Designing an antibody against an MmcQ/YjbR family protein

The target is an MmcQ/YjbR family DNA-binding protein from Euryhalocaulis: MTLDEFNAACGALQATDLTHPFGPETFIWKVGGKMFAGGSQPAGQGFAKVSFKVPDDTFEILTQEDGVIPAPYMARAKWIQVATADGMANDAIADYLAFSHKTYAAKLTRAKRAELGLD

The starting antibody Fv, with heavy (HC) and light (LC) chains each numbered sequentially, is: VH: QVQLVQSGGGVVQPGRSLKLSCLASGYDFSESWFNWVKQRPGRGLEWIGRIYPGSGETHYNQDFKDRFTISRDKSKNTLYLQMNSLRPEDTAVYYCARLIFWGGLDWGQGTLVTVSS VL: DIQMTQSPSTLSASVGDRVTITCKASENVYDLLSWYQQKPGKAPKLLIYGDDILHTGVPSRFSGSGSGTDFTLTISSLQPDDFATYYCGQTESPPYTFGQGTKVEVK

The two are predicted to dock like this:
């Protein structure tokens, strides 16, 4: 997944904002102010390293795959990082991004979710 | 894994200058914010400023901006804090700290600066 | 500037006690709130970041909660190694700011 593809997938999800709290080269996507995904593209690479929340049981399975690691600094929260170009197919990444988005949107107050048009 | 190793402290007379160093060993030196933080004896933590080594962009706490300058040398993976016109109230431990991905500060060991006659 | 207010300033506790420290931000810091432990003569140690994420090697008796402006650090069962000073800090926007600290000491 390229960085442009990652940003397009995150931006297509409801009530999302792109931010750069950790530097201009790191892309942090939030839903209602909660971080749900992050990406960066290493210099000279044709792909982005992308990180997001997965289901707890899925975390244990996915982190045994080549090119998928526990997300740096987020392993205890069961986030993975797709660290290689072949680590995960784009449609699988998009499905997990939607899961991560739903997980963090559910942590918002009922009033805030209603304001943002979230289910 | 990033390690921050600090040096350059010591005892100096009022009105003199001192340059602190912070060696960062890690993979993202050019892609992280690095910070300087002051802690006076028995006091809390006071942020001095930060630098993004990739661009050299800096931001300062206004209380320090007139006397303190943050810089880096990318070829040495090293951050610097230049402290000018030192006063007795500048006596403190000075920390460099990296802003980690997802927030939080990861701290060096600290450098003691003592300003006295 | 975002002001961070911790309470209490000092807390006396015994091994096995549940300890709760609170931190209030003057403005919304979203989830960019962190907790640090500092022992005399040592650098601050990152415990929790992203308001509730435990840093590597931090025991599970530590937990963070809250969001926005009101945050809590909890130690579920205090251990001898936990007597220290604790700080909250925000990295939402410069200048980065810290609470004044909470000293947890032996009762």
């Amino acid at each position: 997944m390229t960085l442009d593809e990652f940003n397009a997938a995150c931006g297509a999800l409801q009530a999302t904002d792109l931010t750069h709290p950790f530097g201009p080269e790191t892309f942090i996507w939030k839903v209602g102010g909660k971080m749900f995904a992050g990406g960066s593209q290493p210099a000279g690479q044709g792909f982005a390293k992308v990180s997001f929340k997965v289901p707890d049981d899925t975390f244990e399975i996915l982190t045994q795959e080549d090119g998928v690691i526990p997300a740096p600094y987020m392993a205890r929260a069961k986030w993975i990082q797709v660290a290689t170009a072949d680590g995960m197919a784009n449609d699988a990444i998009a499905d997990y991004l939607a899961f991560s988005h739903k997980t963090y949107a559910a942590k918002l107050t009922r009033a805030k979710r209603a304001e943002l048009g979230l289910d | 894994q990033v390690q921050l190793v600090q040096s350059g402290g010591g005892v100096v007379q009022p009105g003199r200058s001192l340059k602190l160093s912070c060696l960062a060993s890690g993979y993202d030196f050019s892609e992280s914010w690095f910070n300087w933080v002051k802690q006076r004896p028995g006091r809390g933590l006071e942020w001095i400023g930060r630098i993004y080594p990739g661009s050299g962009e800096t931001h300062y706490n206004q209380d320090f901006k007139d006397r303190f300058t943050i810089s880096r040398d990318k070829s040495k993976n090293t951050l610097y804090l230049q402290m000018n016109s030192l006063r007795p109230e500048d006596t403190a431990v000075y920390y460099c700290a990296r802003l980690i991905f997802w927030g939080g500060l990861d701290w060096g060991q600290g450098t003691l600066v003592t300003v006295s006659s | 500037d975002i002001q961070m207010t911790q309470s209490p300033s000092t807390l006396s506790a015994s091994v096995g006690d549940r300890v709760t420290i609170t931190c209030k931000a003057s403005e919304n810091v979203y989830d960019l709130l962190s907790w640090y432990q500092q022992k005399p003569g040592k650098a601050p140690k990152l415990l929790i970041y992203g308001d509730d994420i435990l840093h590597t090697g931090v025991p599970s008796r530590f937990s963070g909660s809250g969001s926005g402006t009101d945050f809590t650090l909890t130690i579920s069962s205090l251990q001898p190694d936990d007597f220290a000073t604790y700080y909250c800090g925000q990295t939402e926007s410069p200048p980065y700011t810290f609470g004044q600290g909470t000293k947890v000491e032996v009762k």

Every structure and binding effect here is computed; none is measured.

1. We begin with D to S at LC position 31 and L to W at LC position 32. Predicted binding is greatly reduced. Originally, LC D31 hydrogen-bonds to the backbone of target M35, while LC L32 rests against target P21, F22 and M35. The candidate has no reliable placement, so we can only suspect that shortening one side chain and enlarging its neighbor spoils that fit.

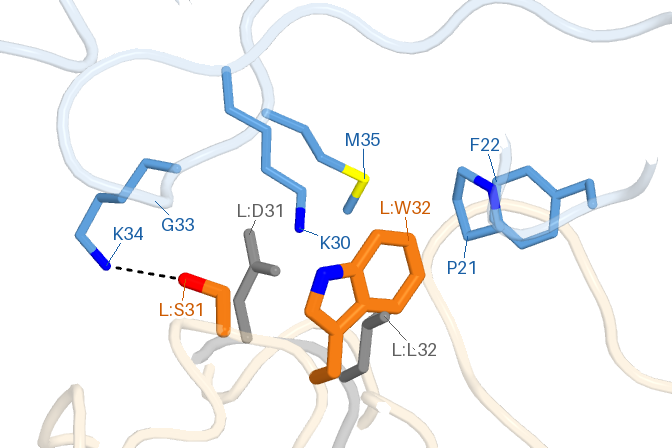
LC D31S and L32W near target P21, F22 and M35, with old side chains gray, new ones orange and target residues blue. These views use one predicted model apiece and draw its polar contacts as dashes; a bond that most other predictions lack is treated as absent in the text.

2. Next come G to F at HC position 103 and L to V at LC position 32. This candidate ranks far worse, and its position on the target is uncertain. HC G103 only grazes target F22, but there may be no room for a ring, and valine may fall short of the surface LC L32 covers.

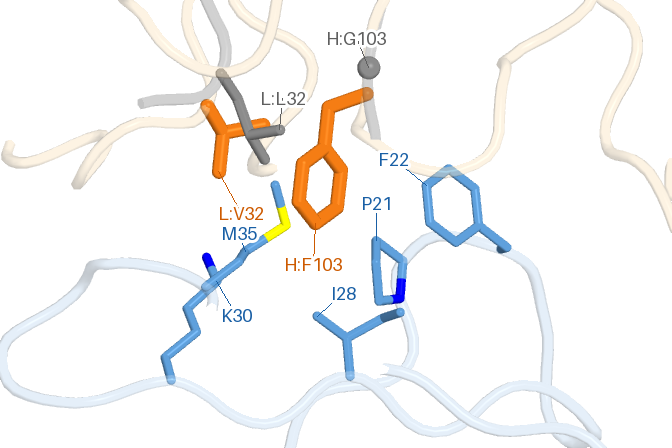
HC G103F and LC L32V beside target P21, F22 and M35.

3. Now take W to F at HC position 102 and I to V at LC position 53. The candidate is superior by the score and becomes the working design, with both mutations. HC F102 keeps tryptophan's contacts with target M35, M74 and W79 but gives up I28, A37 and G38. LC V53 still meets target M74. Smaller nonpolar side chains may settle more comfortably here, though we cannot credit either alone.

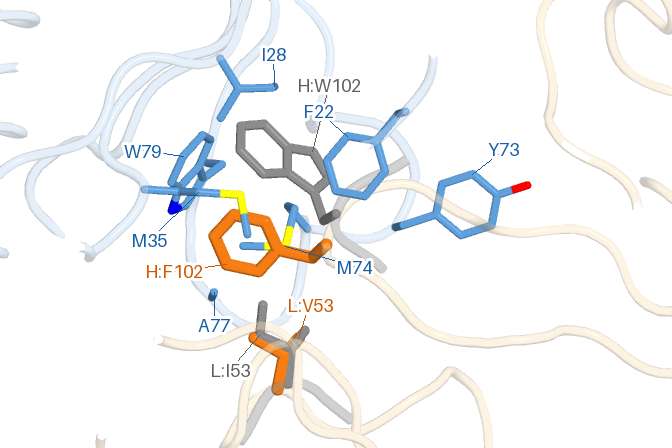
HC W102F and LC I53V with target M35, M74 and W79.

4. With L to I at HC position 99 and L to D at LC position 32, predicted binding is essentially unchanged, and we keep the working design. HC I99 lies against target F22 as leucine does, although HC F101 loses that contact. LC D32 trades leucine's nonpolar packing for a salt bridge to target K30, which plausibly offsets the loss.

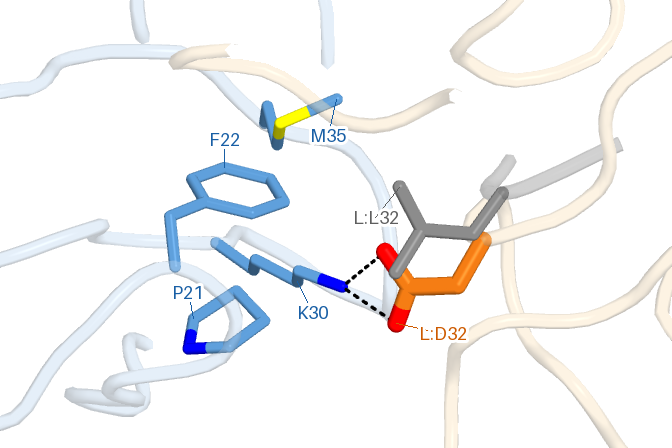
LC L32D among target P21, F22, K30 and M35.

5. This candidate has E to D at HC position 31 and L to F at LC position 32. It is far inferior by the score. HC E31 sits near the like-charged target E25; aspartate only brushes target F22. LC F32 keeps target F22 and M35 but exchanges P21 for K30, and LC D31 stops packing against M35. The ring may be crowding its neighbor.

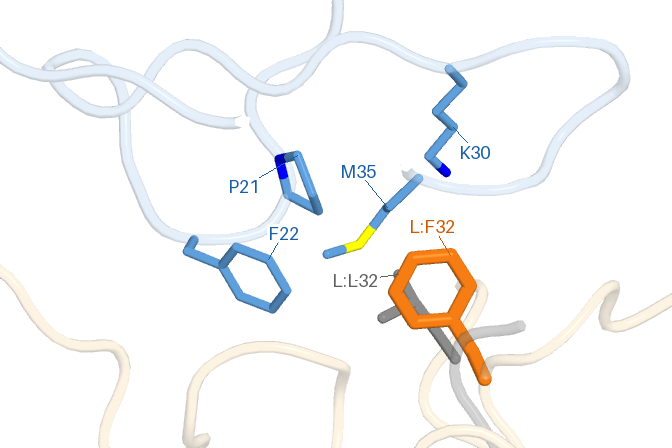
LC L32F with target P21, F22, K30 and M35.

6. We try L to P at LC position 32 and T to P at LC position 56. The pair ranks worse. LC position 56 hardly reaches target R76 either way. LC P32 retains only target M35, and LC D31 loses both its packing and its hydrogen bond there, suggesting that proline's rigid backbone disturbs the loop.

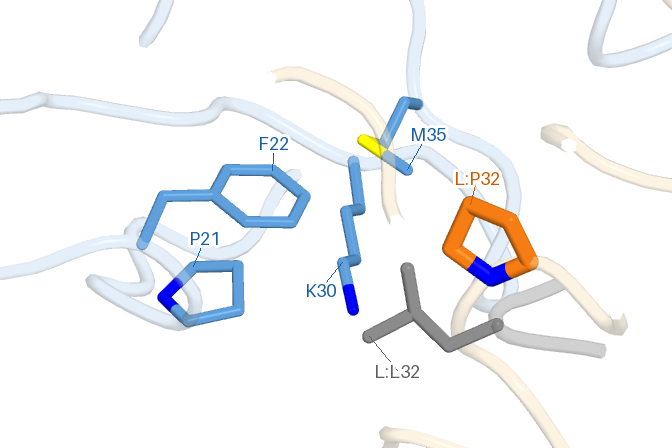
LC L32P near target P21, F22 and M35.

7. Consider Y to K at HC position 52 and I to V at HC position 100. Predicted binding falls sharply. HC Y52 lies across target G23 and P24 and hydrogen-bonds to E25; lysine offers only a salt bridge to E25. HC V100 preserves the contact with target Y73, while HC W33 swaps packing on target F22 for a hydrogen bond to its backbone. The charge pair seems a poor substitute for tyrosine's flat surface.

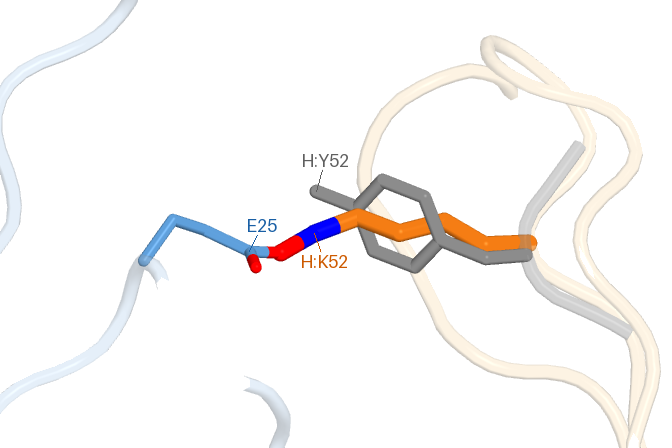
HC Y52K beside target E25, with the old binder overlaid on the new pose.

8. The mutations are F to I at HC position 101 and H to E at LC position 55. The candidate is inferior by the score. HC F101 touches target F22, I28, M74 and W79, whereas isoleucine reaches only Y73. LC E55 replaces a backbone hydrogen bond to target R76 with a salt bridge, but LC L54 and V58 lose R76, and LC Y49 stops packing against target Y73. The cost may lie in this disturbed light-chain edge.

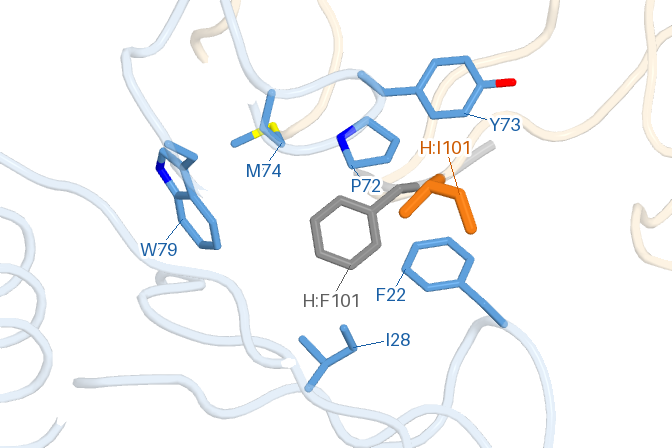
HC F101I with target F22, I28, Y73, M74 and W79.

9. Here we pair Y to K at HC position 52 with L to D at LC position 54. The result ranks much worse. HC K52 again bridges to target E25 at the expense of G23 and P24. LC D54 scarcely meets target R76, which leucine packs against. Placing an acid near an arginine does not guarantee a salt bridge.

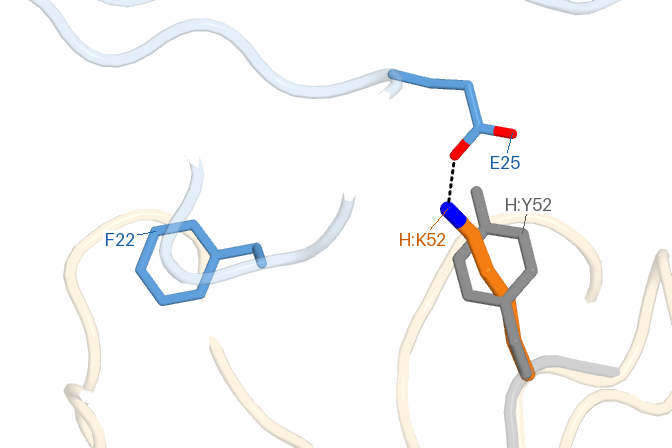
HC Y52K near target F22 and E25, with the old binder superimposed on the new pose.

10. We turn to W to H at HC position 33 and F to M at HC position 102. Predicted binding is strongly reduced. HC H33 stays against target F22 and hydrogen-bonds to its backbone, but HC M102 loses target W79, and HC Y52 leaves target G23 and P24. New polar contacts, including a salt bridge from HC E31 to target K49, apparently cannot repay the lost aromatic packing.

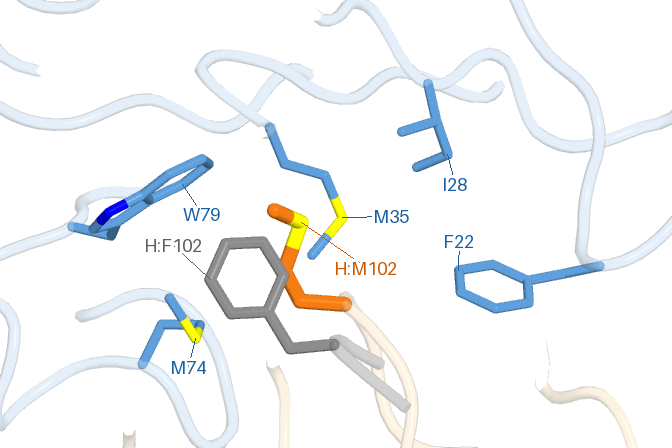
HC F102M with target M35, M74 and W79.

11. Take Y to P at HC position 52 and F to Y at HC position 101. This candidate ranks far worse and has no dependable binding geometry. Proline removes the ring that covers target G23 and P24, and tyrosine adds a hydroxyl where HC F101 meets nonpolar target residues. Either could be responsible.

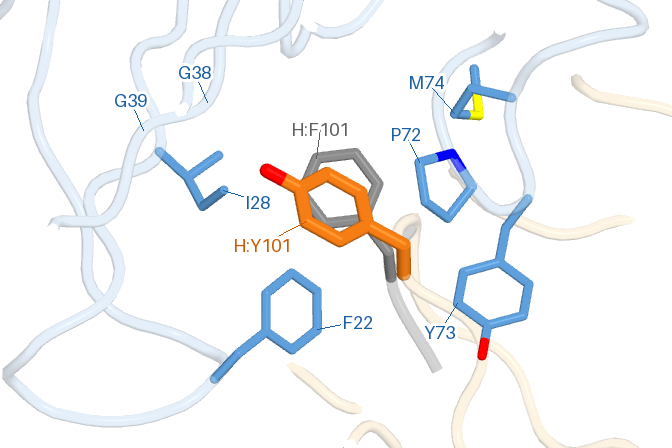
HC F101Y near target F22, I28, Y73 and M74.

12. Next are Y to M at HC position 27 and I to W at HC position 100. The score puts this pair far below the working design. HC Y27 skims target Y73, and HC I100 packs against it. Tryptophan may be too bulky, or HC Y27 may support its own loop; the modelled complex is too uncertain to tell.

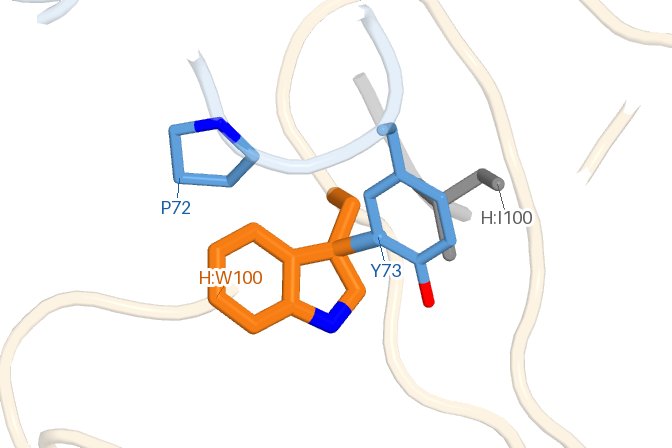
HC I100W beside target P72 and Y73.

13. Now we have F to Y at HC position 101 and F to R at HC position 102. Predicted binding drops steeply. HC Y101 keeps target F22 and I28 but shifts from M74 and W79 to M35 and Y73. HC R102 also loses target W79, and LC D31 no longer packs against target M35. Arginine's charge probably sits badly between the target's methionines.

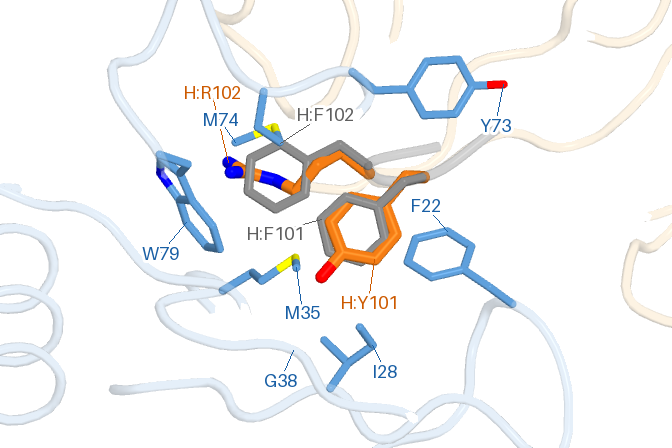
HC F101Y and F102R among target F22, I28, M35, M74 and W79.

14. This candidate carries E to R at HC position 31 and F to D at HC position 101. It ranks far better, and both mutations enter the working design. Where glutamate faces a like charge, HC R31 packs against target E25, forms a salt bridge with it and hydrogen-bonds to the backbone of target Q41. HC D101 gives up phenylalanine's packing and only skims target F22, T26 and Y73, while HC F102 gains target I28. Turning repulsion into attraction is an appealing explanation, but neither mutation is tested alone.

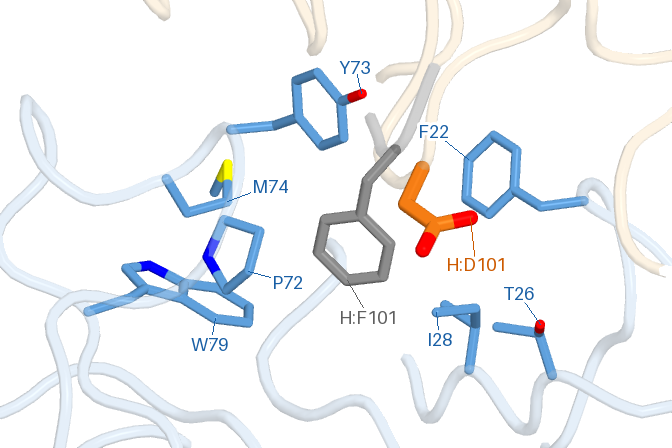
HC F101D with target F22, T26, I28 and Y73.

15. With Y to M at LC position 49 and D to Q at LC position 51, predicted binding is reduced. LC M49 still touches target Y73 but lacks tyrosine's hydrogen bond to its backbone. Neutral LC Q51 cannot keep aspartate's salt bridge to target K34. These polar losses may explain the decline, though HC F102 also lets go of target I28, and LC V53 moves from target M74 to A77.

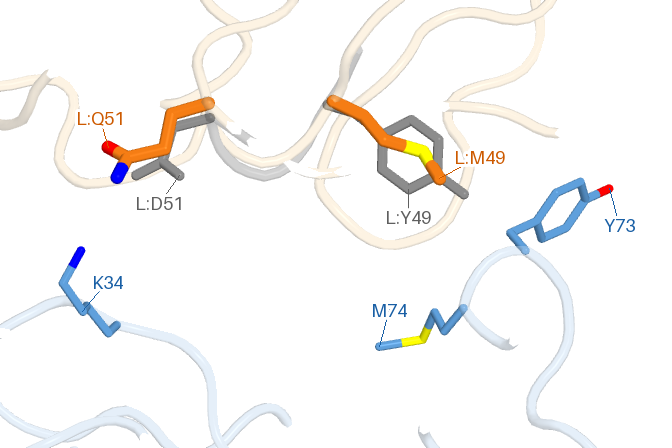
LC Y49M and D51Q with target K34, Y73 and M74.

16. We try R to L at HC position 50 and Y to G at HC position 52. The candidate is markedly inferior by the score, with no trustworthy placement. HC R50 has no consistent target contact, though it could support the binder's fold. Glycine strips away the side chain that meets target G23, P24 and E25, a likelier cause.

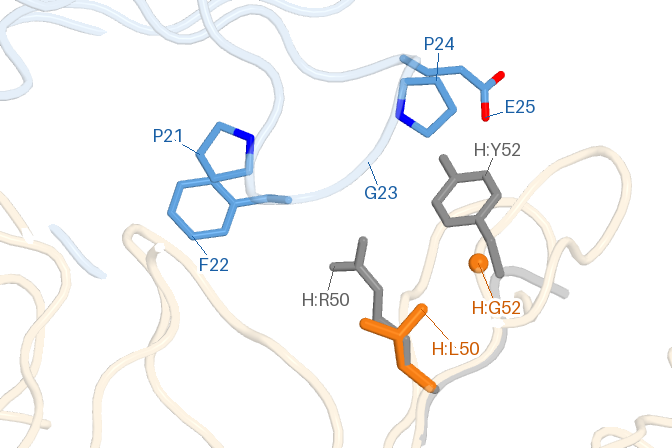
HC R50L and Y52G near target G23, P24 and E25, with the variant overlaid on the earlier design's pose.

17. Here are D to Y at LC position 31 and L to F at LC position 54. Together they rank far worse. LC F54 keeps leucine's contact with target R76. LC Y31 packs against target G33 and K34 and hydrogen-bonds to K34, but forfeits aspartate's salt bridge to K30 and its hold on M35. LC L32 loses target M35 too, so a short acid seems the better fit.

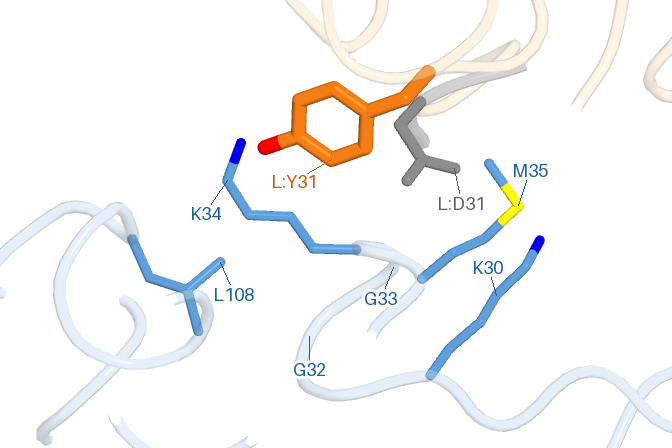
LC D31Y with target K30, G33, K34 and M35.

The best design overall is candidate 14, which ranks far above the start and has a confidently modelled interface. It carries HC E31R, F101D and W102F, plus LC I53V: VH: QVQLVQSGGGVVQPGRSLKLSCLASGYDFSRSWFNWVKQRPGRGLEWIGRIYPGSGETHYNQDFKDRFTISRDKSKNTLYLQMNSLRPEDTAVYYCARLIDFGGLDWGQGTLVTVSS VL: DIQMTQSPSTLSASVGDRVTITCKASENVYDLLSWYQQKPGKAPKLLIYGDDVLHTGVPSRFSGSGSGTDFTLTISSLQPDDFATYYCGQTESPPYTFGQGTKVEVK

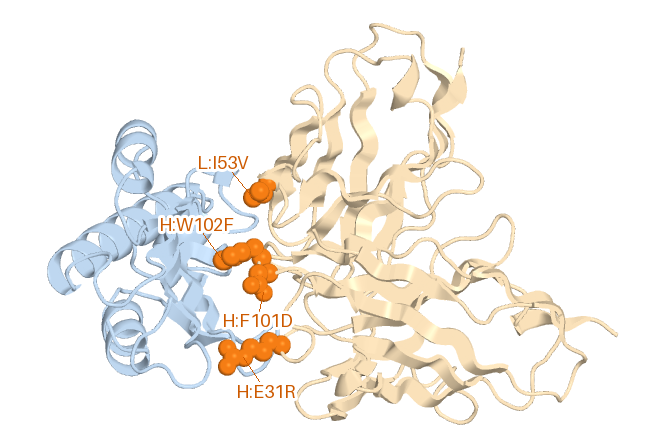
The whole final complex, with the target pale blue, the binder pale orange and side chains that differ from the start as orange spheres.

So what does this target want? With mutations always tested in pairs, the lessons are inferences. The predictions favor a nonpolar center: phenylalanine at HC 102 against target I28, M35, M74 and W79, with HC W33, HC L99 and LC L32 around target F22. HC Y52 covers target G23 and P24, and every candidate replacing it ranks far worse. HC 101 needs no ring, at least when aspartate there accompanies HC R31.

Around that center, the predictions favor complementary charges: arginine at HC 31 for target E25, and aspartates at LC 31 and 51 for target K30 and K34. HC R98, HC I100 and LC Y49 hold target Y73, a small nonpolar LC V53 meets target M74, and LC L54, H55 and V58 hold target R76.

They argue against rings or valine at LC 32, although aspartate appears tolerated, and against methionine or arginine at HC 102. Avoid loosening LC D31 from target M35, and do not count on a new salt bridge to pay for the contacts it displaces.